# Shaping a minibinder for a phage head-tail connector protein

The target is the phage gp6-like head-tail connector protein from Endozoicomonas montiporae: MQFLTLDQIKQQLRIELDNTDEDSYLELIGSAAESAVESYLNRSLYADEVPDDDSTGLVIKNHIQMAMLLIVTDFHENRCDTAEQTERTVPPLAERLLSAHRIINL

The starting design is an 86-residue minibinder: PSRAERRYAMIHRFFRDVAELFGKSEARFDAFWERVGPIVEETARRGLPSPSDEALDEVVEAVRELLGEPIRHPRALIRWVFAINN

Predicted starting complex, target first:
């Protein structure tokens, strides 16, 4: 994970901070949520500044981190190991937090 | 880049970042990607939301081998990675 922390995810999911039993799983779903946000925005995210060679980059903001945490929660609570549920990507509240920053290719 | 090329690049970056997070060498990641990369390329080229069940199981096995530890709901997680980058 580049933007989220395990503590943030544990607080979001109401897991005790000293419970490390699922740290690897939480790292993976956090990393996947970060990827989902970048994919939705069609932009790379940066912690501090956008490199000169990235014309569409975006410095991360608190509400973008919040969207990442909402996506983590959605996967964690609604995970389904069936072929039918392959289209769910970004929940509505997370989408509302992100939509103004989205670059749409036409 | 095309939509398929962008999707391939996003999934490649995800797994490379995961390998770094778990402290795996560049050589370990390269071996992993030799196995998984063709599946990602084919899925992206065909515009499919996920790989076939057989290909998905191969990716799950490759991820377990790369990470060296069990992960909760690995099939669902991997399918989700493909879907969010579609």
């Amino acid at each position: 994970m580049q933007f989220l922390t395990l503590d943030q995810i544990k607080q979001q999911l109401r897991i005790e901070l000293d419970n490390t039993d699922e740290d690897s799983y939480l790292e993976l779903i956090g990393s996947a949520a970060e990827s989902a946000v970048e994919s939705y925005l069609n932009r790379s995210l940066y912690a501090d500044e956008v490199p000169d060679d990235d014309s569409t980059g975006l410095v991360i903001k608190n509400h973008i981190q919040m969207a990442m945490l909402l996506i983590v929660t959605d996967f964690h609570e609604n995970r389904c190991d069936t072929a039918e549920q392959t289209e769910r990507t970004v929940p509505p509240l997370a989408e509302r937090l992100l939509s103004a920053h989205r670059i749409i290719n036409l | 880049p095309s939509r398929a090329e962008r999707r391939y690049a996003m999934i490649h970056r995800f797994f490379r970042d995961v390998a770094e997070l778990f402290g795996k060498s560049e050589a370990r990641f390269d071996a992993f990607w030799e196995r998984v990369g063709p599946i990602v390329e084919e899925t992206a080229r065909r515009g499919l939301p996920s790989p076939s069940d057989e290909a998905l199981d191969e990716v799950v096995e490759a991820v377990r081998e790369l990470l060296g530890e069990p992960i909760r709901h690995p099939r669902a997680l991997i399918r989700w990675v493909f879907a969010i980058n579609n």

The target's site combines a hydrophobic patch (Leu28, Ile29, Ala32, Ile71, Phe75) with polar residues such as Glu22, Glu38 and Asp81. The binder meets it with helix 1, helix 4 and the loop before helix 4.

All structures and outcomes here are computed, and only experiments could confirm them. Edits always name binder residues, and each mutant is built from and compared with the incumbent, the best design so far.

## Helix 4 and its neighbours

Does Pro74Leu make a better or a worse binder? Pro74, in helix 4, has no stable target contact.

Result: A far better binder is predicted, and it becomes the incumbent. Leu74 only grazes target Leu28, which hardly explains so large a gain; replacing proline may also relax the local backbone.

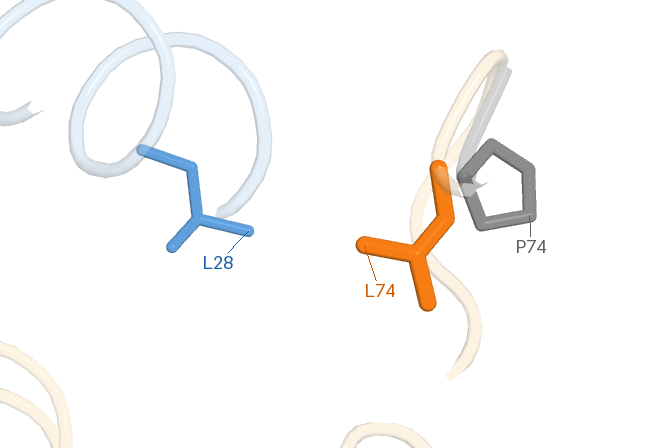
Pro74Leu beside target Leu28, with the old side chain gray, the new one orange and target residues blue. The close-ups each come from a single predicted structure, whose polar contacts are dashed; some don't hold up in repeat predictions, and the text doesn't count them.

Is Arg75Leu/Arg79Met bad news for binding? In helix 4, binder Arg75 brushes target Ala83, and binder Arg79 hydrogen-bonds to that alanine's backbone.

Result: Yes, predicted binding is far worse. Leu75 has no lasting contact, and Met79 just reaches target Gln85. Methionine cannot replace arginine's hydrogen bond, which may contribute.

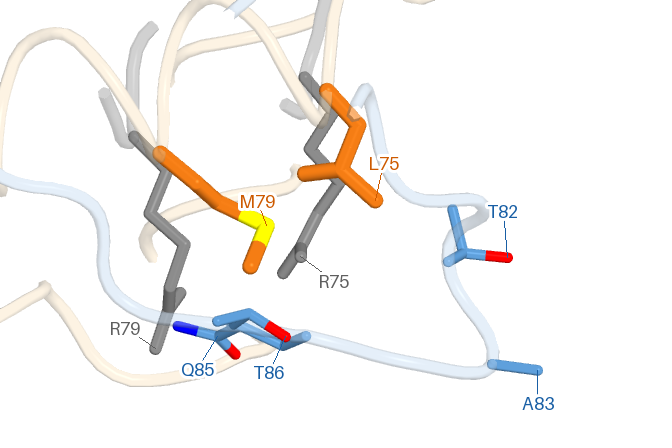
Arg75Leu/Arg79Met with target Thr82, Ala83, Gln85 and Thr86.

Does Arg13Pro/Arg72Glu damage the interface? Arg13 in helix 1 forms a salt bridge with target Glu38; the binder loop's Arg72 forms one with target Glu22 and lies against Tyr25.

Result: Yes, binding is predicted to suffer greatly. Both bridges vanish, and Glu72 merely skims target Tyr25. Charge repulsion and a proline-distorted helix are both plausible causes.

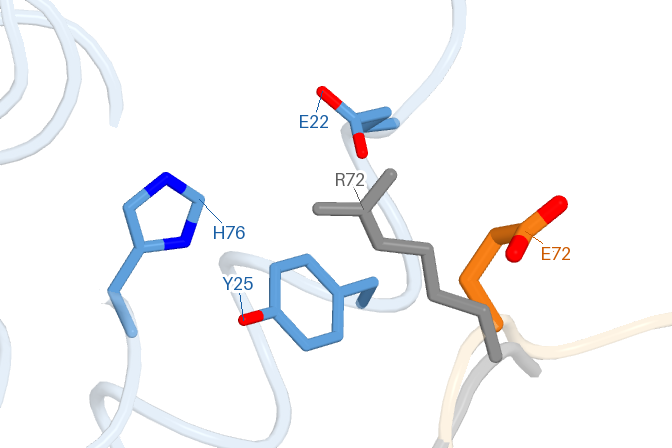
Arg72Glu with target Glu22, Tyr25 and His76.

Does Val18Ile/His73Ile help or harm binding? Val18 in helix 1 touches target Leu28. The binder loop's His73 contacts target Tyr25 and Cys80, hydrogen-bonding to the latter's backbone.

Result: It harms predicted binding severely. The mutant cannot be placed reliably on the target, so contacts offer no explanation.

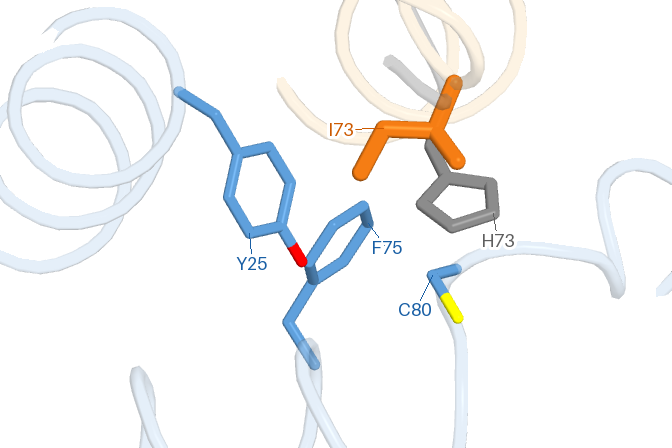
His73Ile, laid onto the incumbent's pose, with target Tyr25, Phe75 and Cys80.

How does Arg79Lys/Trp80Asp affect the favourability of binding? Binder Arg79 bonds to the backbone of target Ala83, while Trp80 in helix 4 rests on target Ala32, Ile71 and Phe75.

Result: Predicted favourability drops sharply. Lys79 only brushes target Thr82 and Gln85. Asp80 keeps target Phe75 and forms salt bridges with target Arg79 and Arg88, which probably cannot repay the lost hydrophobic packing and hydrogen bond.

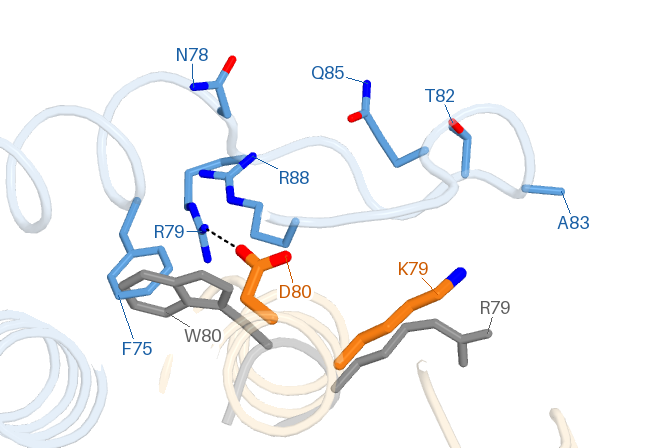
Arg79Lys/Trp80Asp with target Phe75, Arg79, Thr82, Ala83, Gln85 and Arg88.

Does Trp80Phe/Ile84Val make a better or a worse binder? Trp80 covers target Ala32, Ile71 and Phe75. A turn along, Ile84 touches target Ala32, Ser35, Ala36 and Thr89, and its backbone bonds to Ser39.

Result: A better binder is predicted, and both edits carry forward. Phe80 keeps those partners and adds target Arg79; Val84 retains target Ala36, Thr89 and Ser39. Smaller hydrophobic side chains may fit more comfortably, though neither edit is tested alone.

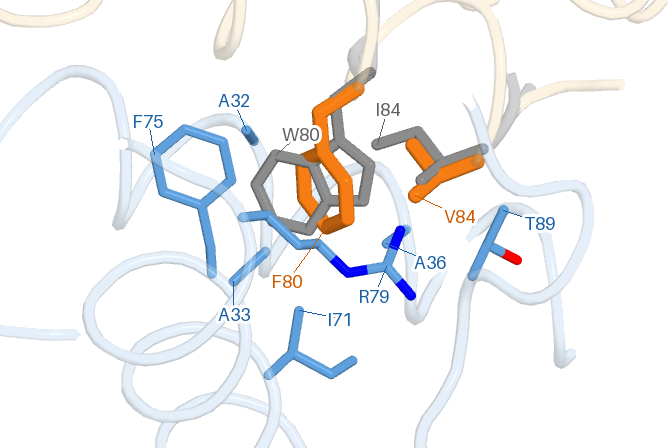
Trp80Phe/Ile84Val with target Ala32, Ala36, Ile71, Phe75, Arg79 and Thr89.

## Around the edges of the site

Is Leu21Ile/Ala76Asp bad news for binding? Leu21 in helix 1 meets target Glu27; Ala76 in helix 4 meets target Phe75 and Cys80.

Result: Yes, predicted binding worsens. Ile21 keeps its partner, but Asp76 and binder His73 both lose target Cys80, and His73 bonds to target Arg79 instead. A carboxylate may fit poorly where a methyl group sat.

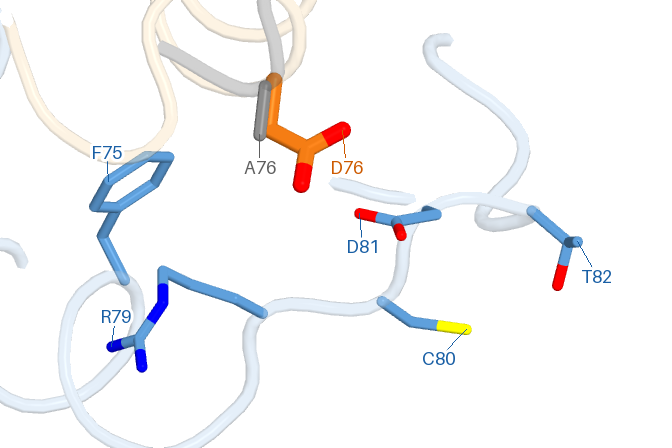
Ala76Asp with target Phe75, Arg79, Cys80, Asp81 and Thr82.

Does Glu34Ala damage the interface? Glu34, in helix 2, makes no persistent target contact.

Result: Yes, binding is predicted to suffer. Ala34 has no partner either, yet binder His73 loses its bond to target Cys80, and binder Arg79 leaves target Ala83. The effect is presumably indirect.

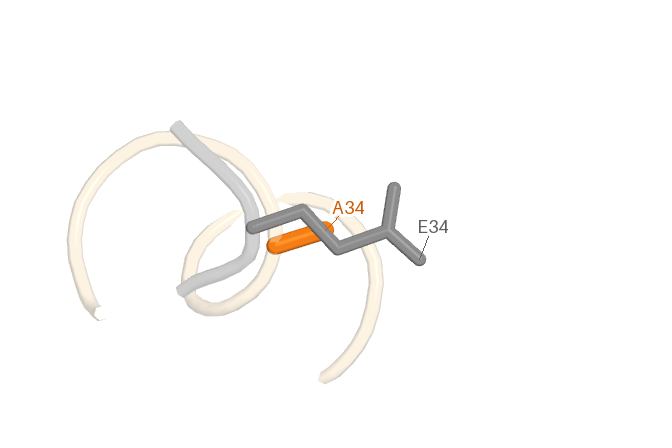
Glu34Ala, with no target residue near enough to draw.

## The binder loop and nearby helix positions

Does Ile71Leu help or harm binding? Binder Ile71 lies across target Ser24, Tyr25 and Leu28.

Result: It harms predicted binding. Leu71 keeps only target Ser24, and binder His73 loses its bond to target Cys80. Isoleucine's branching near the backbone may help seat the loop.

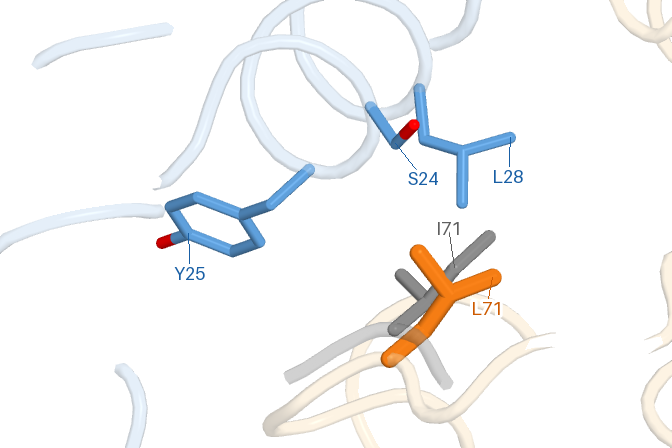
Ile71Leu with target Ser24, Tyr25 and Leu28.

How does Leu67Arg/Ile71Leu affect the favourability of binding? Leu67 in helix 3 grazes target Leu28, and binder Ile71 spans target Ser24, Tyr25 and Leu28.

Result: Computed favourability falls steeply. Arg67 hydrogen-bonds to target Ser24, but Leu71 holds only target Leu28, and binder Phe22 loses both these partners. Arginine may disturb a hydrophobic cluster, compounding the cost of Leu71.

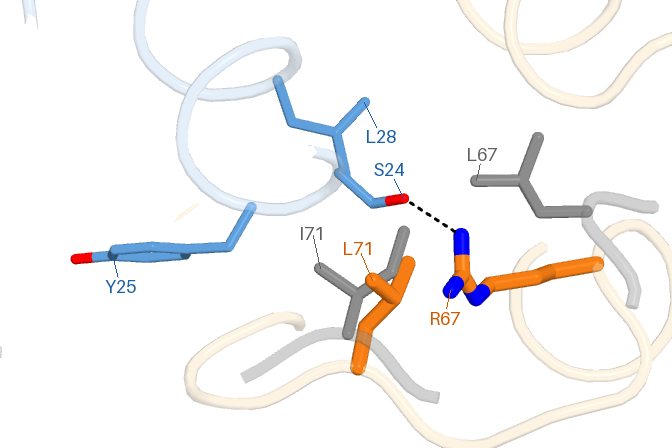
Leu67Arg/Ile71Leu with target Ser24, Tyr25 and Leu28.

Does Ile71Leu/Ala76Asp make a better or a worse binder? Binder Ile71 contacts target Ser24, Tyr25 and Leu28; binder Ala76 contacts target Phe75 and Cys80.

Result: A worse binder is predicted. Leu71 loses target Tyr25, and Asp76 loses target Cys80. Ile71Leu is already unfavourable alone, so the aspartate's share is unclear.

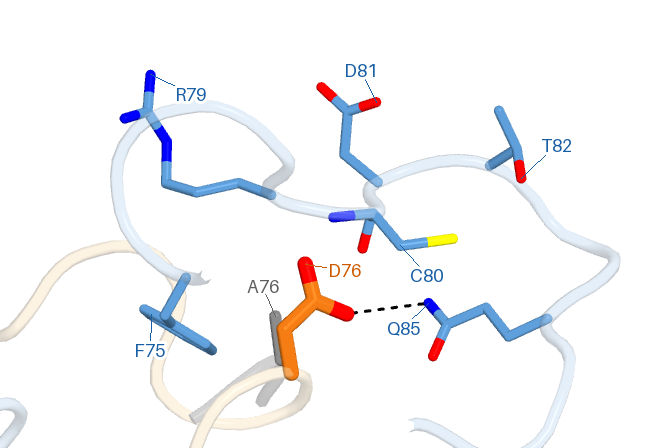
Ala76Asp with target Phe75, Arg79, Cys80, Asp81, Thr82 and Gln85.

Is His73Asp/Phe80Tyr bad news for binding? His73 touches target Tyr25 and Cys80, bonding to the latter's backbone. Binder Phe80 sits against target Ala32, Ile71, Phe75 and Arg79.

Result: No, predicted binding improves, and this mutant becomes the incumbent. Tyr80 gives up target Ala32 but hydrogen-bonds to the backbone of target Thr89. Asp73 bonds to the backbone of target Asp81 despite their like charges, and the backbones of binder Arg75 and Ala76 also bond to Asp81. These bonds probably help, though credit cannot be divided between the edits.

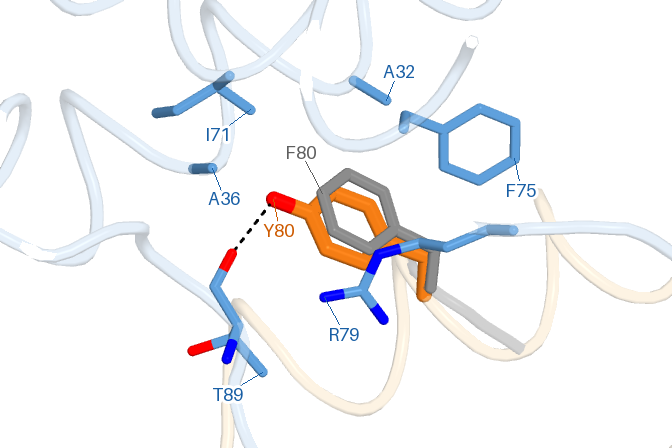
Phe80Tyr with target Ala32, Ala36, Ile71, Phe75, Arg79 and Thr89.

## The contact helices and the target's Asp81 loop

Does Phe14His/Arg79Thr damage the interface? Phe14 in helix 1 covers target Ser31 and Ala32; binder Arg79 now leans on target Gln85.

Result: Yes, binding is expected to suffer. His14 keeps both partners, but Thr79 has none, and binder Arg75 and Ala76 lose their bonds to target Asp81. Either histidine's polarity or threonine's short reach could be responsible.

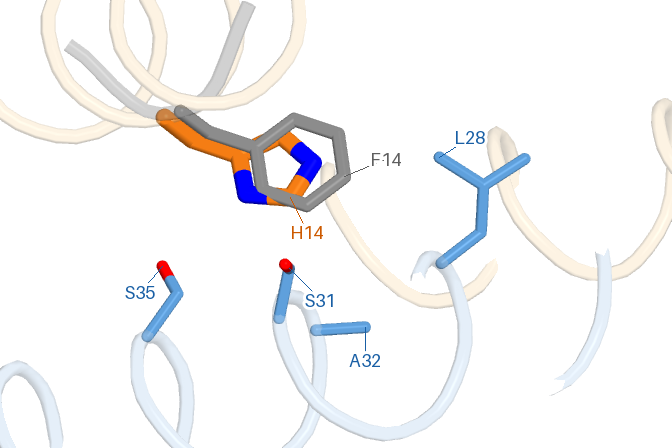
Phe14His with target Leu28, Ser31, Ala32 and Ser35.

Does Leu74Arg help or harm binding? Leu74 lightly touches target Leu28 and Asp81.

Result: It harms predicted binding greatly. Arg74 finds no stable partner, and binder Asp73 and Arg75 lose their bonds to target Asp81. Leucine thus seems to offer more than the absence of proline, perhaps hydrophobic support for the start of helix 4.

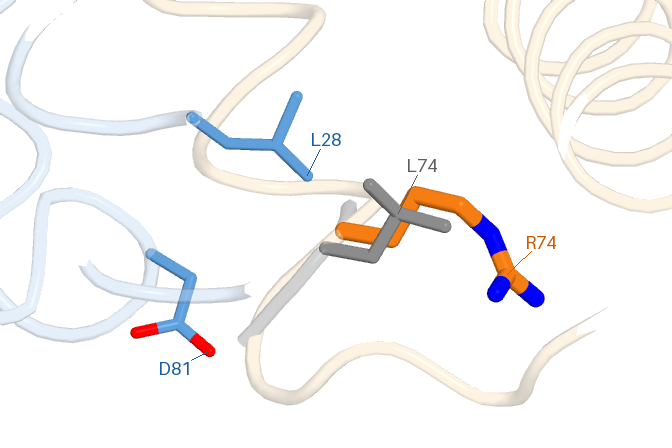
Leu74Arg with target Leu28 and Asp81.

How does Tyr80Val/Asn85Gln affect the favourability of binding? Tyr80 contacts target Ile71, Phe75, Arg79 and Thr89; Asn85, near the end of helix 4, hydrogen-bonds to target Ser35.

Result: Modelled favourability goes far down. Gln85 preserves its bond, while Val80 keeps only target Phe75 and picks up Cys80 and Thr82. Losing the ring and its bond to target Thr89 is the likelier cause, though untested alone.

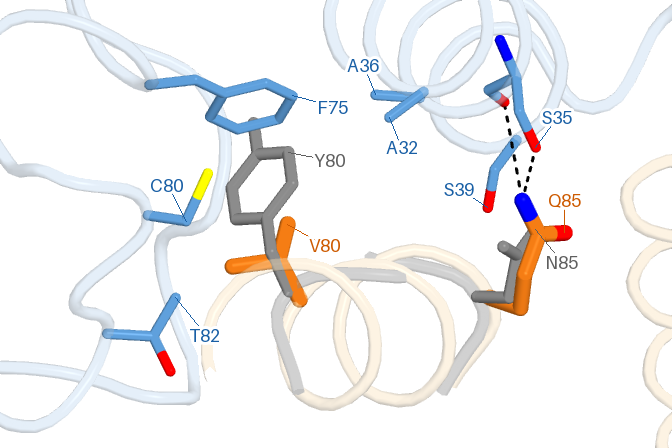
Tyr80Val/Asn85Gln with target Ser35, Phe75, Cys80 and Thr82.

Does Arg79Gln make a better or a worse binder? Binder Arg79 rests against target Gln85.

Result: A worse binder is predicted. Gln79 scarcely reaches target Ala83, and binder Arg75 and Ala76 lose their bonds to target Asp81. Arginine's long side chain may steady helix 4 against this target loop.

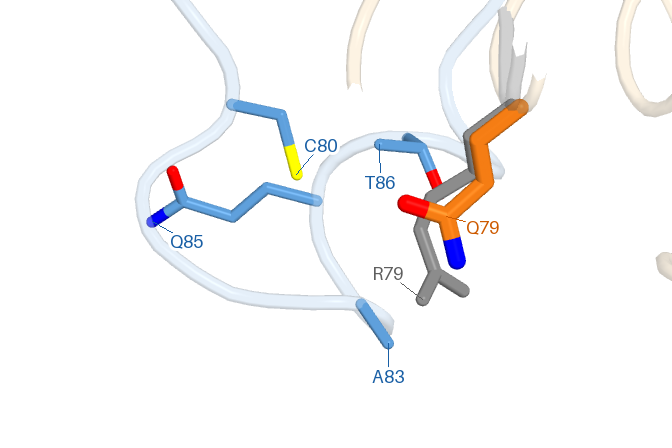
Arg79Gln with target Cys80, Ala83, Gln85 and Thr86.

Is Leu21Val/Ala83Val bad news for binding? Leu21 meets target Glu27, and binder Ala83 in helix 4 brushes target Thr89.

Result: Yes, predicted binding declines. Val21 keeps its partner, Val83 has none, and binder Asp73 loses target Cys80 and Asp81. Valine's weaker helix preference may contribute, but the local contacts explain little.

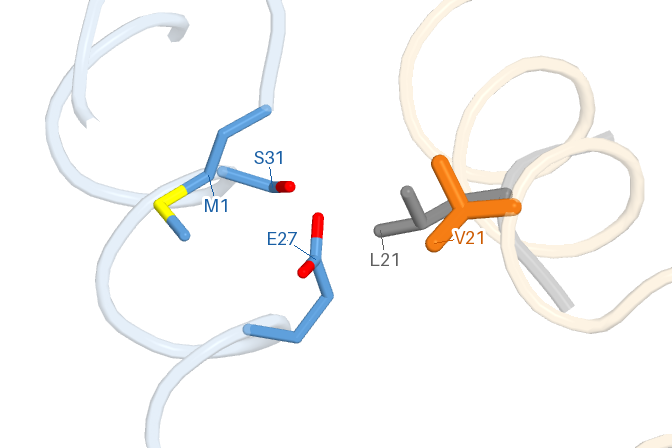
Leu21Val with target Met1, Glu27 and Ser31.

Does Ile71Thr/Arg72Leu damage the interface? Binder Ile71 covers target Ser24, Tyr25 and Leu28; binder Arg72 pairs with target Glu22 and touches Tyr25.

Result: Yes, binding is predicted to suffer badly. Thr71 has no lasting contact, and Leu72 only skims target Ser24, Tyr25 and Leu28. Losing both packing and a salt bridge probably unseats the binder loop.

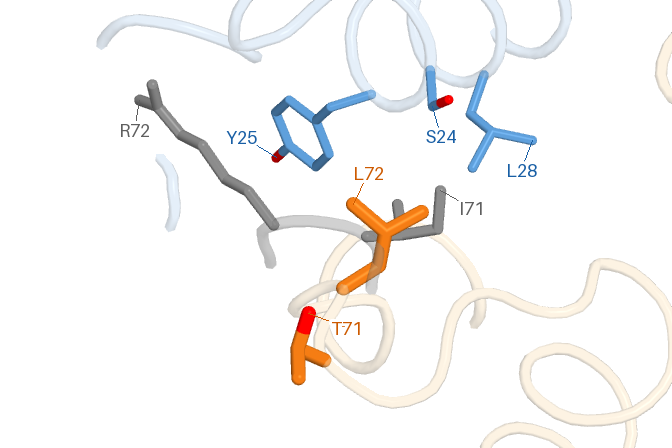
Ile71Thr/Arg72Leu with target Ser24, Tyr25 and Leu28, the incumbent laid onto the mutant's pose.

## What this target wants

The best design carries Pro74Leu, Ile84Val, His73Asp and Trp80Tyr, the last by way of phenylalanine. Its interface is modelled with confidence, and it is predicted to bind far better than the start.

Its sequence is: PSRAERRYAMIHRFFRDVAELFGKSEARFDAFWERVGPIVEETARRGLPSPSDEALDEVVEAVRELLGEPIRDLRALIRYVFAVNN

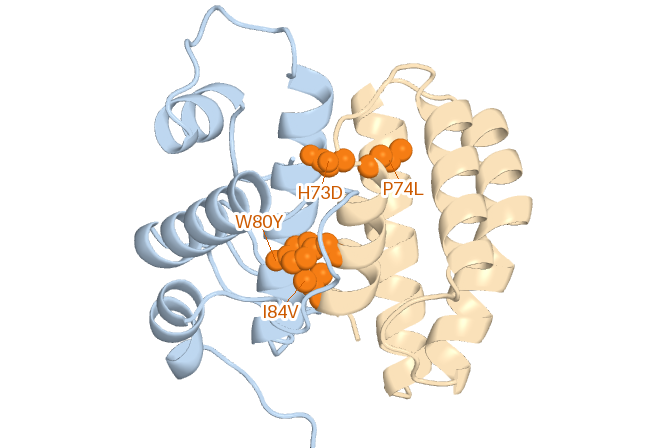
The whole final complex, target pale blue and binder pale orange, with side chains that differ from the start as orange spheres.

The predictions favour an aromatic ring at binder position 80 against target Ile71 and Phe75, with tyrosine also bonding to the target backbone. Binder Phe14, Phe22, Leu77 and Val84 supply further hydrophobic packing. Single edits support isoleucine over leucine at binder position 71, leucine over proline or arginine at 74, arginine over glutamine at 79, and keeping Glu34 outside the interface.

Around this core, the favoured design keeps binder Arg13 and Arg72 opposite target Glu38 and Glu22. It also has a hydrogen-bonding side chain at binder position 73 and a small one at 76, facing target Cys80 and Asp81. These preferences, like that at position 80, rest on paired edits and are less certain.

The predictions argue against removing those salt bridges, putting charges at binder positions 67, 74, 76 or 80, and assuming that similar hydrophobic side chains are interchangeable.